Scientist: The surface this minibinder covers is a helix, neighboring strands and several loops of a BLUF domain-containing protein from Tritonibacter.

The target is: MKHAKTKVEDITCSETGSAMLFRLLYKAKATYPPYTFHDLDILRAATEFNGANQITGFLVRSQHEYVQVLEGERSAVLDLVQRIARDQRLFDYRDIWSDKIEARMFSQWHMGYHIIGRQENGLPHRLNLLTVNSAPSLKQRAIHELAQLALERYSEPSLQQ

The starting binder is: MEEWIEEFMEEFMEEFKKRAKGAPPAGVQRVFFEVMEEYLKELRKRGVSEEEYEEIGELFLMRFEELKRFARR

This is the structural model for those sequences.
Amino acid sequence: MKHAKTKVEDITCSETGSAMLFRLLYKAKATYPPYTFHDLDILRAATEFNGANQITGFLVRSQHEYVQVLEGERSAVLDLVQRIARDQRLFDYRDIWSDKIEARMFSQWHMGYHIIGRQENGLPHRLNLLTVNSAPSLKQRAIHELAQLALERYSEPSLQQ
Amino acid sequence: MEEWIEEFMEEFMEEFKKRAKGAPPAGVQRVFFEVMEEYLKELRKRGVSEEEYEEIGELFLMRFEELKRFARR
């Protein structure tokens, strides 16, 4: 009976190393007002780090908050999140949801960006109400709402003059 | 709104568009920051007020948000 010890060492074969895609959603409060070099510095650092580590994602900025989703290899995403949680440009970091995934939803950009204007009245309702204690199904619907927002902002045609 | 700031941003956008032509979405973002850093070096030589620097930062951020227009293909 004890000889059925599985070949755990054989299962750790590195040839499938990219099989574990990971997605993480967080919310945090912004230290500084929108429309400043602080957001540009965040986006520049994110573009560089995410490009080097095959991370993709989407960042929504409201007057007072960041809501961000990140996708990539688990250790890379978790390393990035630790850096984000220590960044003085934000505070009150809350890890809302994370899990392994089968496919990316935000693959167009290393860091897509959308800033909520005053006419949009802050975060979309579902994102605004989202907390660490929200039901898993609500968190999943919030992630799909972010994906929809990303598609709308990145799919809108440019006006021809 | 200072005319030189508008001209500075127009020159930036012309150079960015030239370098980003044909690049995929991720490459467009990288080129944006590469060109921006070059233009910020020129801005530092000019010696601008804090208010002018903040205005230029806002303009760069608005242009970065609009990058979808260069990568939608």
């Amino acid at each position: 009976m004890k000889h059925a010890k599985t070949k755990v060492e054989d299962i750790t074969c590195s040839e499938t190393g990219s099989a574990m895609l990971f997605r993480l959603l967080y919310k945090a409060k912004a230290t500084y007002p929108p429309y400043t070099f602080h957001d540009l510095d965040i986006l520049r650092a994110a573009t560089e780090f995410n490009g080097a580590n095959q991370i993709t994602g989407f960042l929504v900025r409201s007057q007072h908050e960041y809501v961000q989703v990140l996708e990539g290899e688990r250790s890379a995403v978790l390393d990035l999140v630790q850096r984000i949680a220590r960044d003085q440009r934000l505070f009150d970091y809350r890890d809302i949801w994370s899990d392994k995934i089968e496919a990316r939803m935000f693959s167009q950009w290393h860091m897509g960006y959308h800033i909520i204007g005053r006419q949009e009245n802050g975060l979309p309702h579902r994102l605004n109400l989202l907390t660490v204690n929200s039901a898993p199904s609500l968190k999943q619907r919030a992630i799909h709402e972010l994906a929809q927002l990303a598609l709308e902002r990145y799919s809108e045609p440019s006006l021809q003059q | 709104m200072e005319e030189w700031i508008e001209e500075f941003m127009e020159e930036f956008m012309e150079e960015f568009k030239k370098r980003a032509k044909g690049a995929p979405p991720a490459g467009v973002q990288r080129v944006f920051f590469e060109v921006m850093e070059e233009y910020l070096k020129e801005l530092r030589k000019r010696g601008v007020s804090e208010e002018e620097y903040e205005e230029i930062g806002e303009l760069f951020l608005m242009r970065f948000e609009e990058l979808k227009r260069f990568a939608r293909r």

Colleague: The binder meets it mainly with its second and third helices. Every structure and binding effect here comes from computation, not measurement.

Scientist: Take p.Phe33Tyr. The binder's Phe33, in helix 2, rests against the target's Leu43, Arg44 and Thr47.

Colleague: The mutant ranks far worse, and no reliable binding arrangement emerges. Perhaps the site has no room or partner for the added hydroxyl.

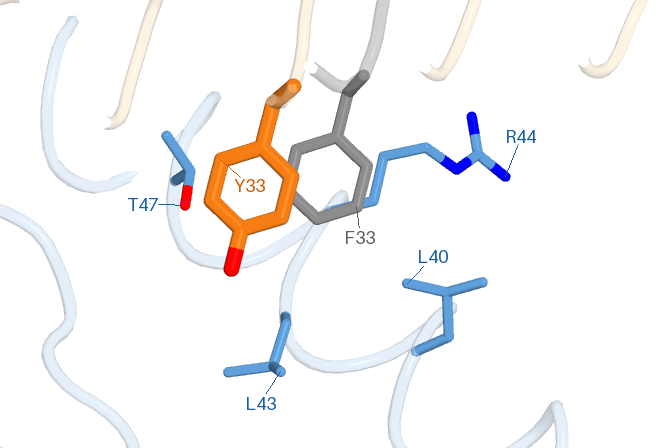
The p.Phe33Tyr site, with the old side chain gray, the new one orange, and target Leu40, Leu43, Arg44 and Thr47 blue. Only one of the repeated predictions is pictured each time, with dashes for its possible hydrogen bonds; a bond that most other predictions lack is treated as absent in the text.

Scientist: What about p.Glu65Asp + p.Arg69Ala, in helix 3? Glu65 touches target Tyr113 and hydrogen-bonds to His114 and the Ile115 backbone; Arg69 touches target Ser158.

Colleague: Predicted affinity is lower. Asp65 trades those contacts for a salt bridge with target Arg153, Ala69 only grazes Ser158, and the binder shifts. Aspartate may be too short to reach the strand, though either mutation could be responsible.

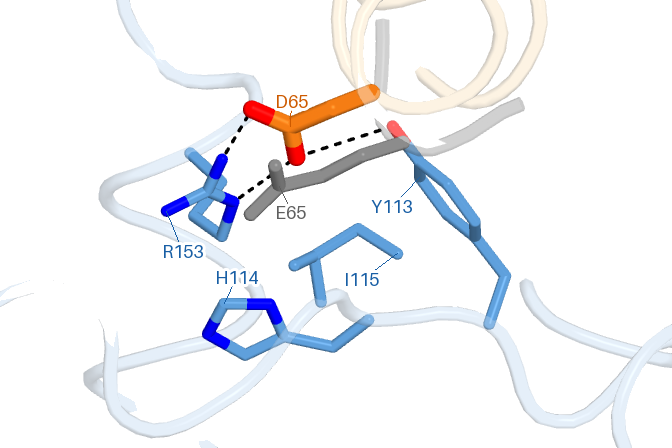
The p.Glu65Asp site with target Tyr113, His114, Ile115 and Arg153.

Scientist: And p.Glu58Ala? Glu58, in helix 3, lies against target Tyr35.

Colleague: It ranks better and becomes the working design. Alanine keeps that contact, although binder Gln29 loses its hydrogen bond to the target's His110 backbone. The contacts don't explain the gain; alanine's preference for helices might contribute.

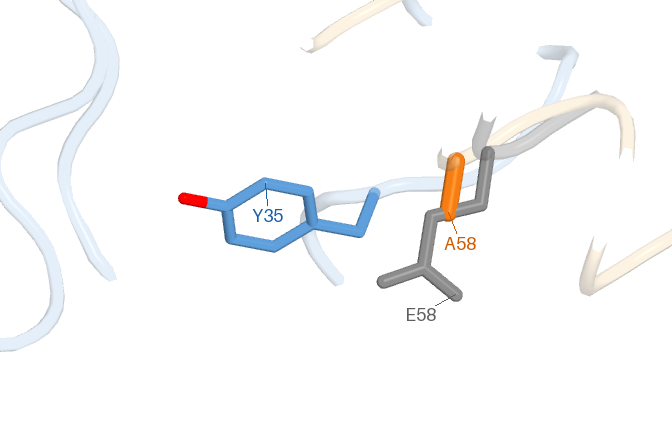
The p.Glu58Ala site with target Tyr35.

Scientist: Next is p.Leu61Ser + p.Glu65Gln. Leu61, in helix 3, touches target Tyr35, Asp39, Leu40 and Tyr113. Glu65 retains its strand contacts and here also forms a salt bridge with target Arg153.

Colleague: This is expected to be a stronger binder, and both mutations carry forward. Ser61 touches only Tyr35. Gln65 lies along target Tyr113, His114 and Ile115, keeping the backbone hydrogen bond, while binder Phe33 gains target Leu40. Reaching the strand may matter more than charge, but the two effects can't be separated.

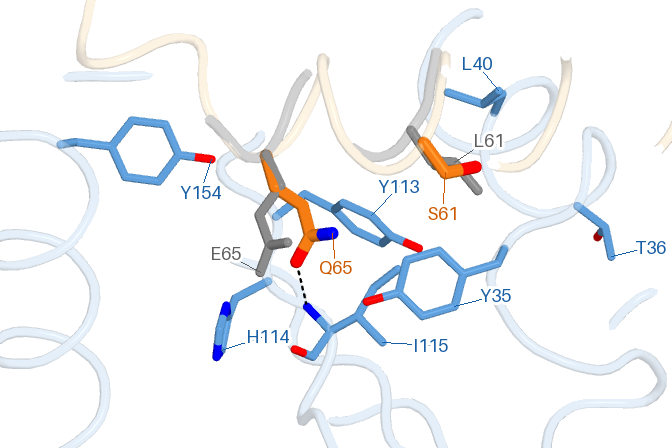
The p.Leu61Ser + p.Glu65Gln sites with target Tyr35, Leu40, Tyr113, His114 and Ile115.

Scientist: How does p.Gln29Asp + p.Glu37Asp fare, in helix 2? Gln29 touches target Trp109 and hydrogen-bonds to the Met111 backbone; Glu37 forms a salt bridge with target Arg44.

Colleague: Predicted affinity is much lower. Asp37 preserves the salt bridge, but Asp29 bonds to target Tyr154 instead, and the binder moves. That points tentatively to position 29, since aspartate lacks glutamine's reach and hydrogen-bond donor.

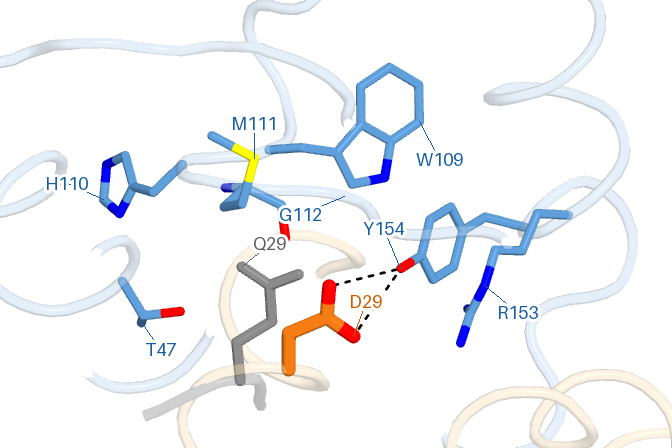
The p.Gln29Asp site with target Trp109, His110, Met111 and Tyr154.

Scientist: Suppose p.Gln29Trp replaces that same glutamine, with its Trp109 and Met111 contacts.

Colleague: That is expected to reduce affinity. Tryptophan lies against target Met111 and Gly112 without the hydrogen bond. The binder shifts, pulling its Ala26 off target His110 and its Phe33 off Thr47. Bulk apparently cannot replace a well-placed amide.

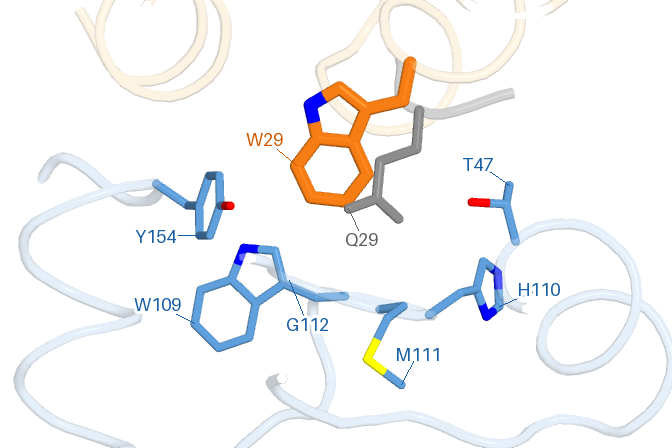
The p.Gln29Trp site with target Trp109, His110, Met111 and Gly112.

Scientist: Consider p.Gly57Ala + p.Phe64Tyr, in helix 3. Gly57 skims target Tyr35, Phe37 and Leu40; Phe64 sits against target Leu43 and Tyr113.

Colleague: Predicted affinity is higher, so both join the working design. Ala57 meets target Thr36 and Phe37, while Tyr64 keeps the ring's contacts and hydrogen-bonds to the target's Met111 backbone. Binder Gln29 also regains its His110 bond. A methyl filling a gap and a hydroxyl finding a partner could each help.

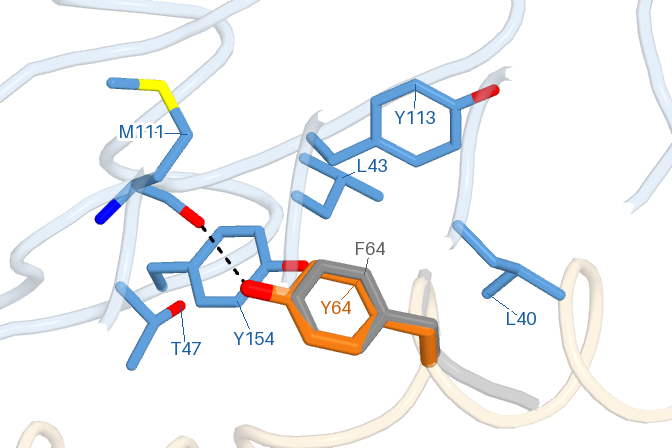
The p.Phe64Tyr site with target Leu43, Met111 and Tyr113.

Scientist: What happens with p.Ser61Pro? The serine touches target Tyr35.

Colleague: Expect a much weaker binder. Pro61 contacts target Leu40 instead, the binder shifts, and its Ala57, Phe60 and Gln65 each lose contacts. Proline lacks a backbone amide hydrogen and probably distorts helix 3.

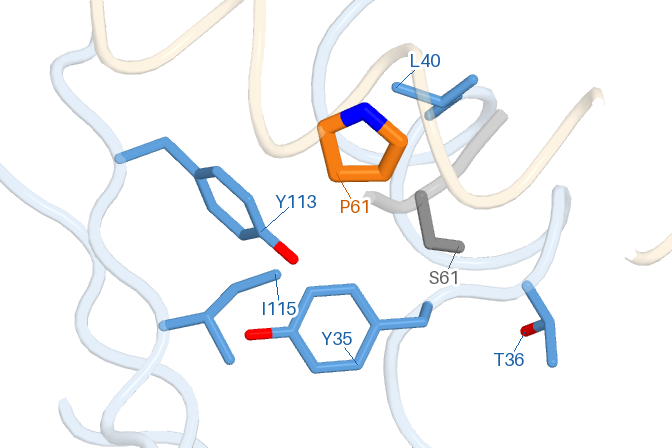
The p.Ser61Pro site with target Tyr35, Thr36 and Leu40.

Scientist: And p.Ala58Met + p.Gln65Phe? Ala58 touches target Tyr35; Gln65 lines the target strand from Tyr113 to Ile115, with its backbone hydrogen bond.

Colleague: The pair ranks far worse. Met58 still touches Tyr35, while Phe65 contacts target His114 and Arg153. Like aspartate earlier, phenylalanine loses the Ile115 bond, a plausible cause, though methionine may contribute.

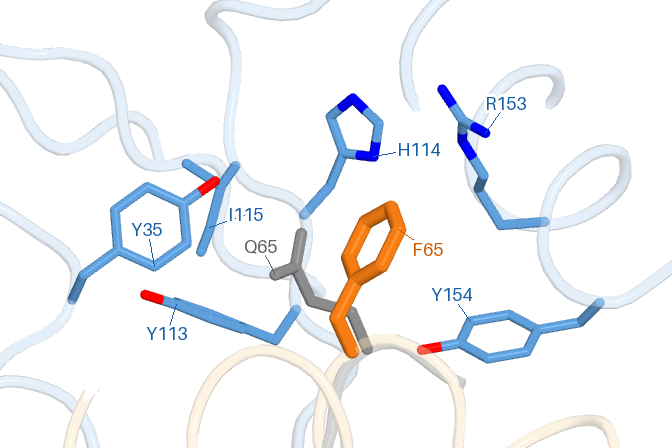
The p.Gln65Phe site with target Tyr113, His114, Ile115 and Arg153.

Scientist: Now p.Gln29Thr + p.Phe33Tyr. Gln29 touches target Trp109 and bonds to the His110 and Met111 backbone; Phe33 covers target Leu40, Leu43, Arg44 and Thr47.

Colleague: Predicted affinity is far lower, and the model cannot place the binder with confidence. Tyr33 alone did this to the starting design, so we learn little about threonine.

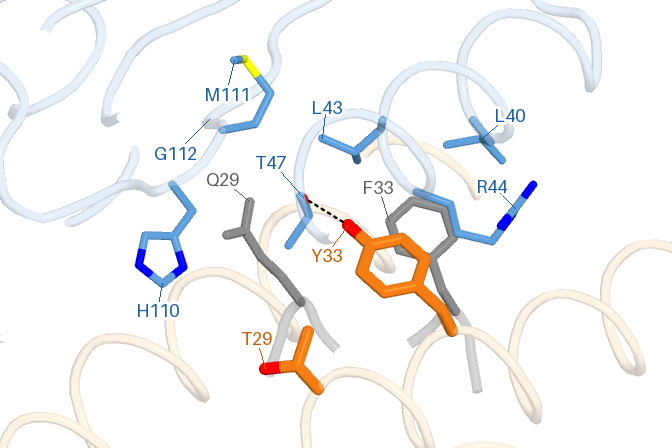
The p.Gln29Thr + p.Phe33Tyr sites with target Leu43, Arg44, Thr47, His110 and Met111.

Scientist: How about p.Pro25Asp + p.Ser61Ile? Pro25, in helix 2, rests on target Gln108 and Trp109, and Ser61 on target Tyr35.

Colleague: That mutant ranks worse. Asp25 leaves that loop and only brushes target Tyr154. Ile61 touches the same target residues leucine once did, so broader contact does not ensure a better rank. Losing the proline's packing may be the cost, but neither mutation is isolated.

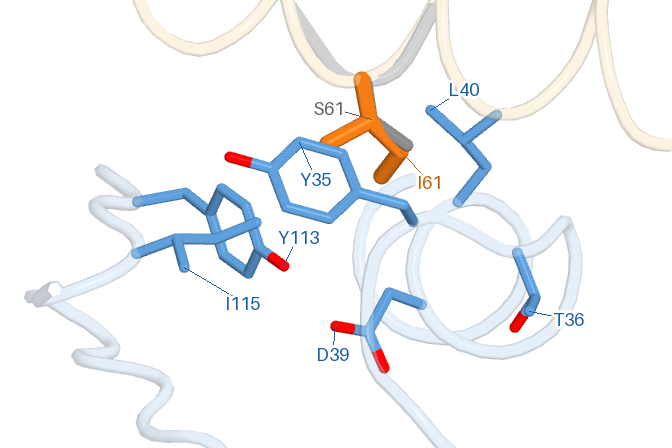
The p.Ser61Ile site with target Tyr35, Asp39, Leu40 and Tyr113.

Scientist: Take p.Ala26Leu + p.Tyr53Leu. Ala26, in helix 2, touches target His110; Tyr53, in helix 3, now only grazes target Phe37.

Colleague: Predicted affinity is about the same. Leu53 remains marginal. Leu26 extends to target Gln108 and Trp109, but binder Pro25 loses both, suggesting an even exchange.

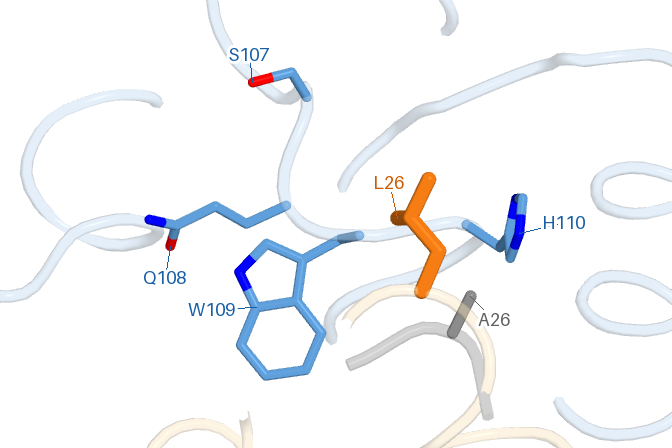
The p.Ala26Leu site with target Gln108, Trp109 and His110.

Scientist: And p.Arg69Lys? Arg69 has no lasting target contact in the working design.

Colleague: The rank hardly moves. Lysine makes no lasting contact either and keeps the positive charge, so the target probably sees little difference.

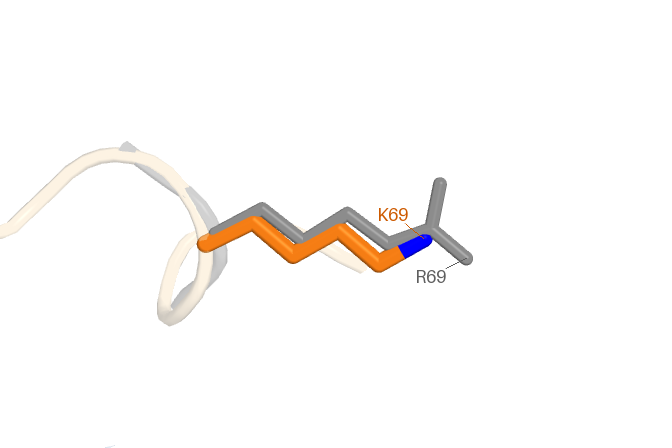
The p.Arg69Lys site, with no target residue near enough to show.

Scientist: What of p.Lys68Asp, in helix 3? Lys68 touches target Glu152, Arg153 and Tyr154 and hydrogen-bonds to the Glu152 backbone.

Colleague: Predicted affinity is essentially unchanged. Asp68 stays against Arg153 and Tyr154 and bonds to the Tyr154 backbone. This edge seems to accommodate either charge.

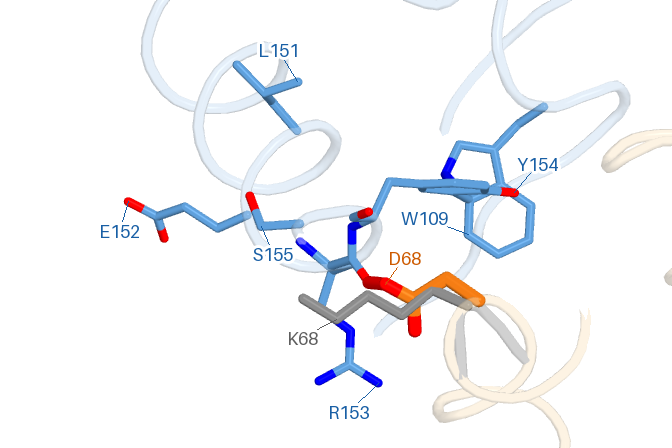
The p.Lys68Asp site with target Glu152, Arg153 and Tyr154.

Scientist: Then p.Ala26Leu + p.Lys68Asp together, starting from Ala26 on target His110 and Lys68 along target Glu152 to Tyr154?

Colleague: It ranks about level with the working design. Leu26 again takes over binder Pro25's contacts, while Asp68 touches target Tyr154 and hydrogen-bonds to Trp109. These peripheral contacts appear interchangeable.

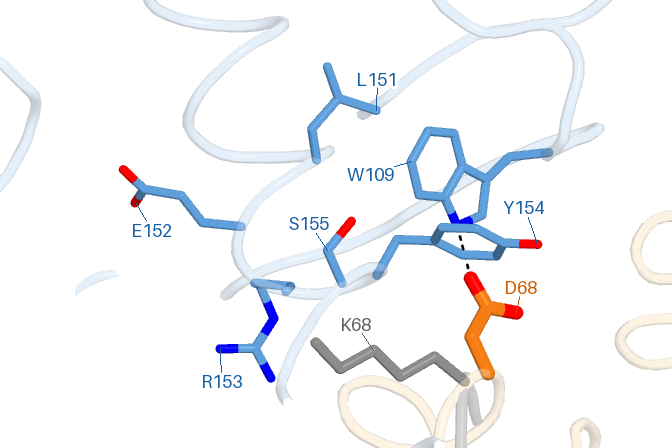
The p.Lys68Asp site with target Trp109, Glu152, Arg153 and Tyr154.

Scientist: What does p.Phe33Trp + p.Ala57Met do? Phe33 sits on the target helix between Leu40 and Thr47, and Ala57 against target Thr36 and Phe37.

Colleague: It is expected to reduce affinity sharply, and no dependable complex emerges. Both side chains grow, so either might crowd the interface. Tyrosine's result also suggests limited room at position 33.

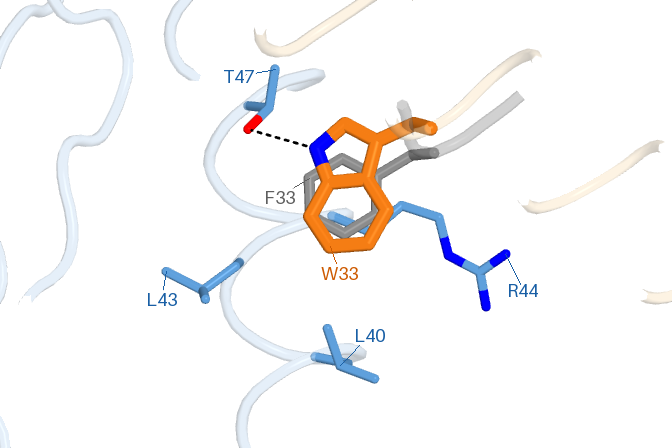
The p.Phe33Trp site with target Leu40, Leu43, Arg44 and Thr47.

Scientist: And p.Val48Ala + p.Arg69Lys? Neither Val48, in a binder loop, nor Arg69 contacts the target consistently.

Colleague: The ranking is much the same. Neither replacement settles against the target, which likely explains the indifference.

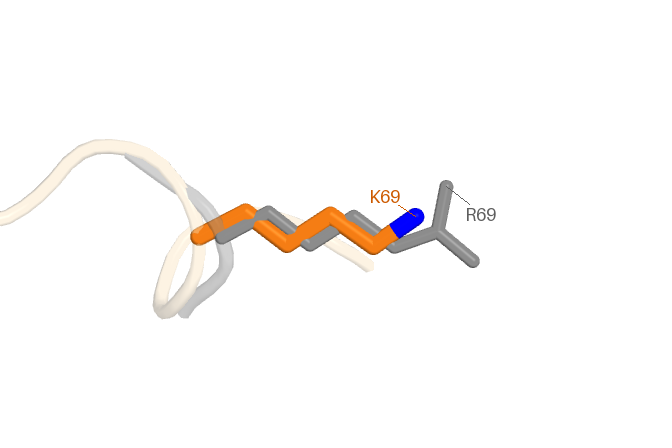
The p.Arg69Lys site, without any target residue close enough to draw.

Scientist: Which design comes out best overall?

Colleague: The one carrying p.Gly57Ala + p.Glu58Ala + p.Leu61Ser + p.Phe64Tyr + p.Glu65Gln. It ranks far better than the start, with a confidently predicted interface.

Its sequence is: MEEWIEEFMEEFMEEFKKRAKGAPPAGVQRVFFEVMEEYLKELRKRGVSEEEYEEIAALFSMRYQELKRFARR

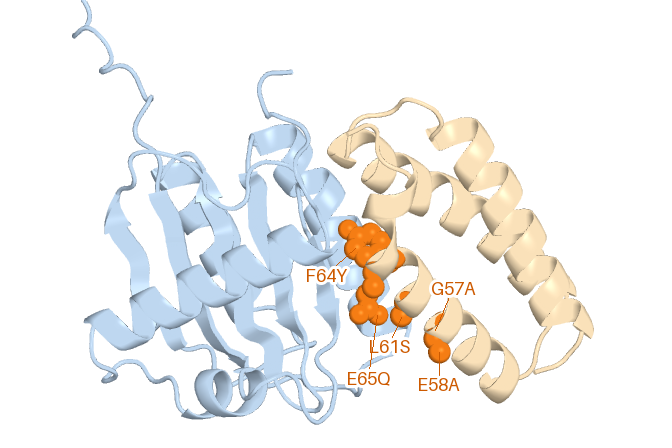
The final complex, with the target pale blue, the binder pale orange, and side chains that differ from the start as orange spheres.

Scientist: So what does this target want from a binder?

Colleague: The predictions favor phenylalanine at binder position 33 against the target helix, with Glu37 nearby pairing with target Arg44. They favor polar groups that reach the target's backbone: Gln29 to His110 and Met111, Tyr64 to Met111, and Gln65 to Ile115. Facing the target's Tyr35 to Phe37, the best design has small residues, Ala57, Ala58 and Ser61, though only Ala58's benefit is shown alone.

They argue against larger rings at binder position 33, proline at 61, and replacements at 29 or 65 that give up the backbone hydrogen bonds. Binder positions 26, 48, 53, 68 and 69 tolerate the substitutions tried in the best design, with no predicted gain.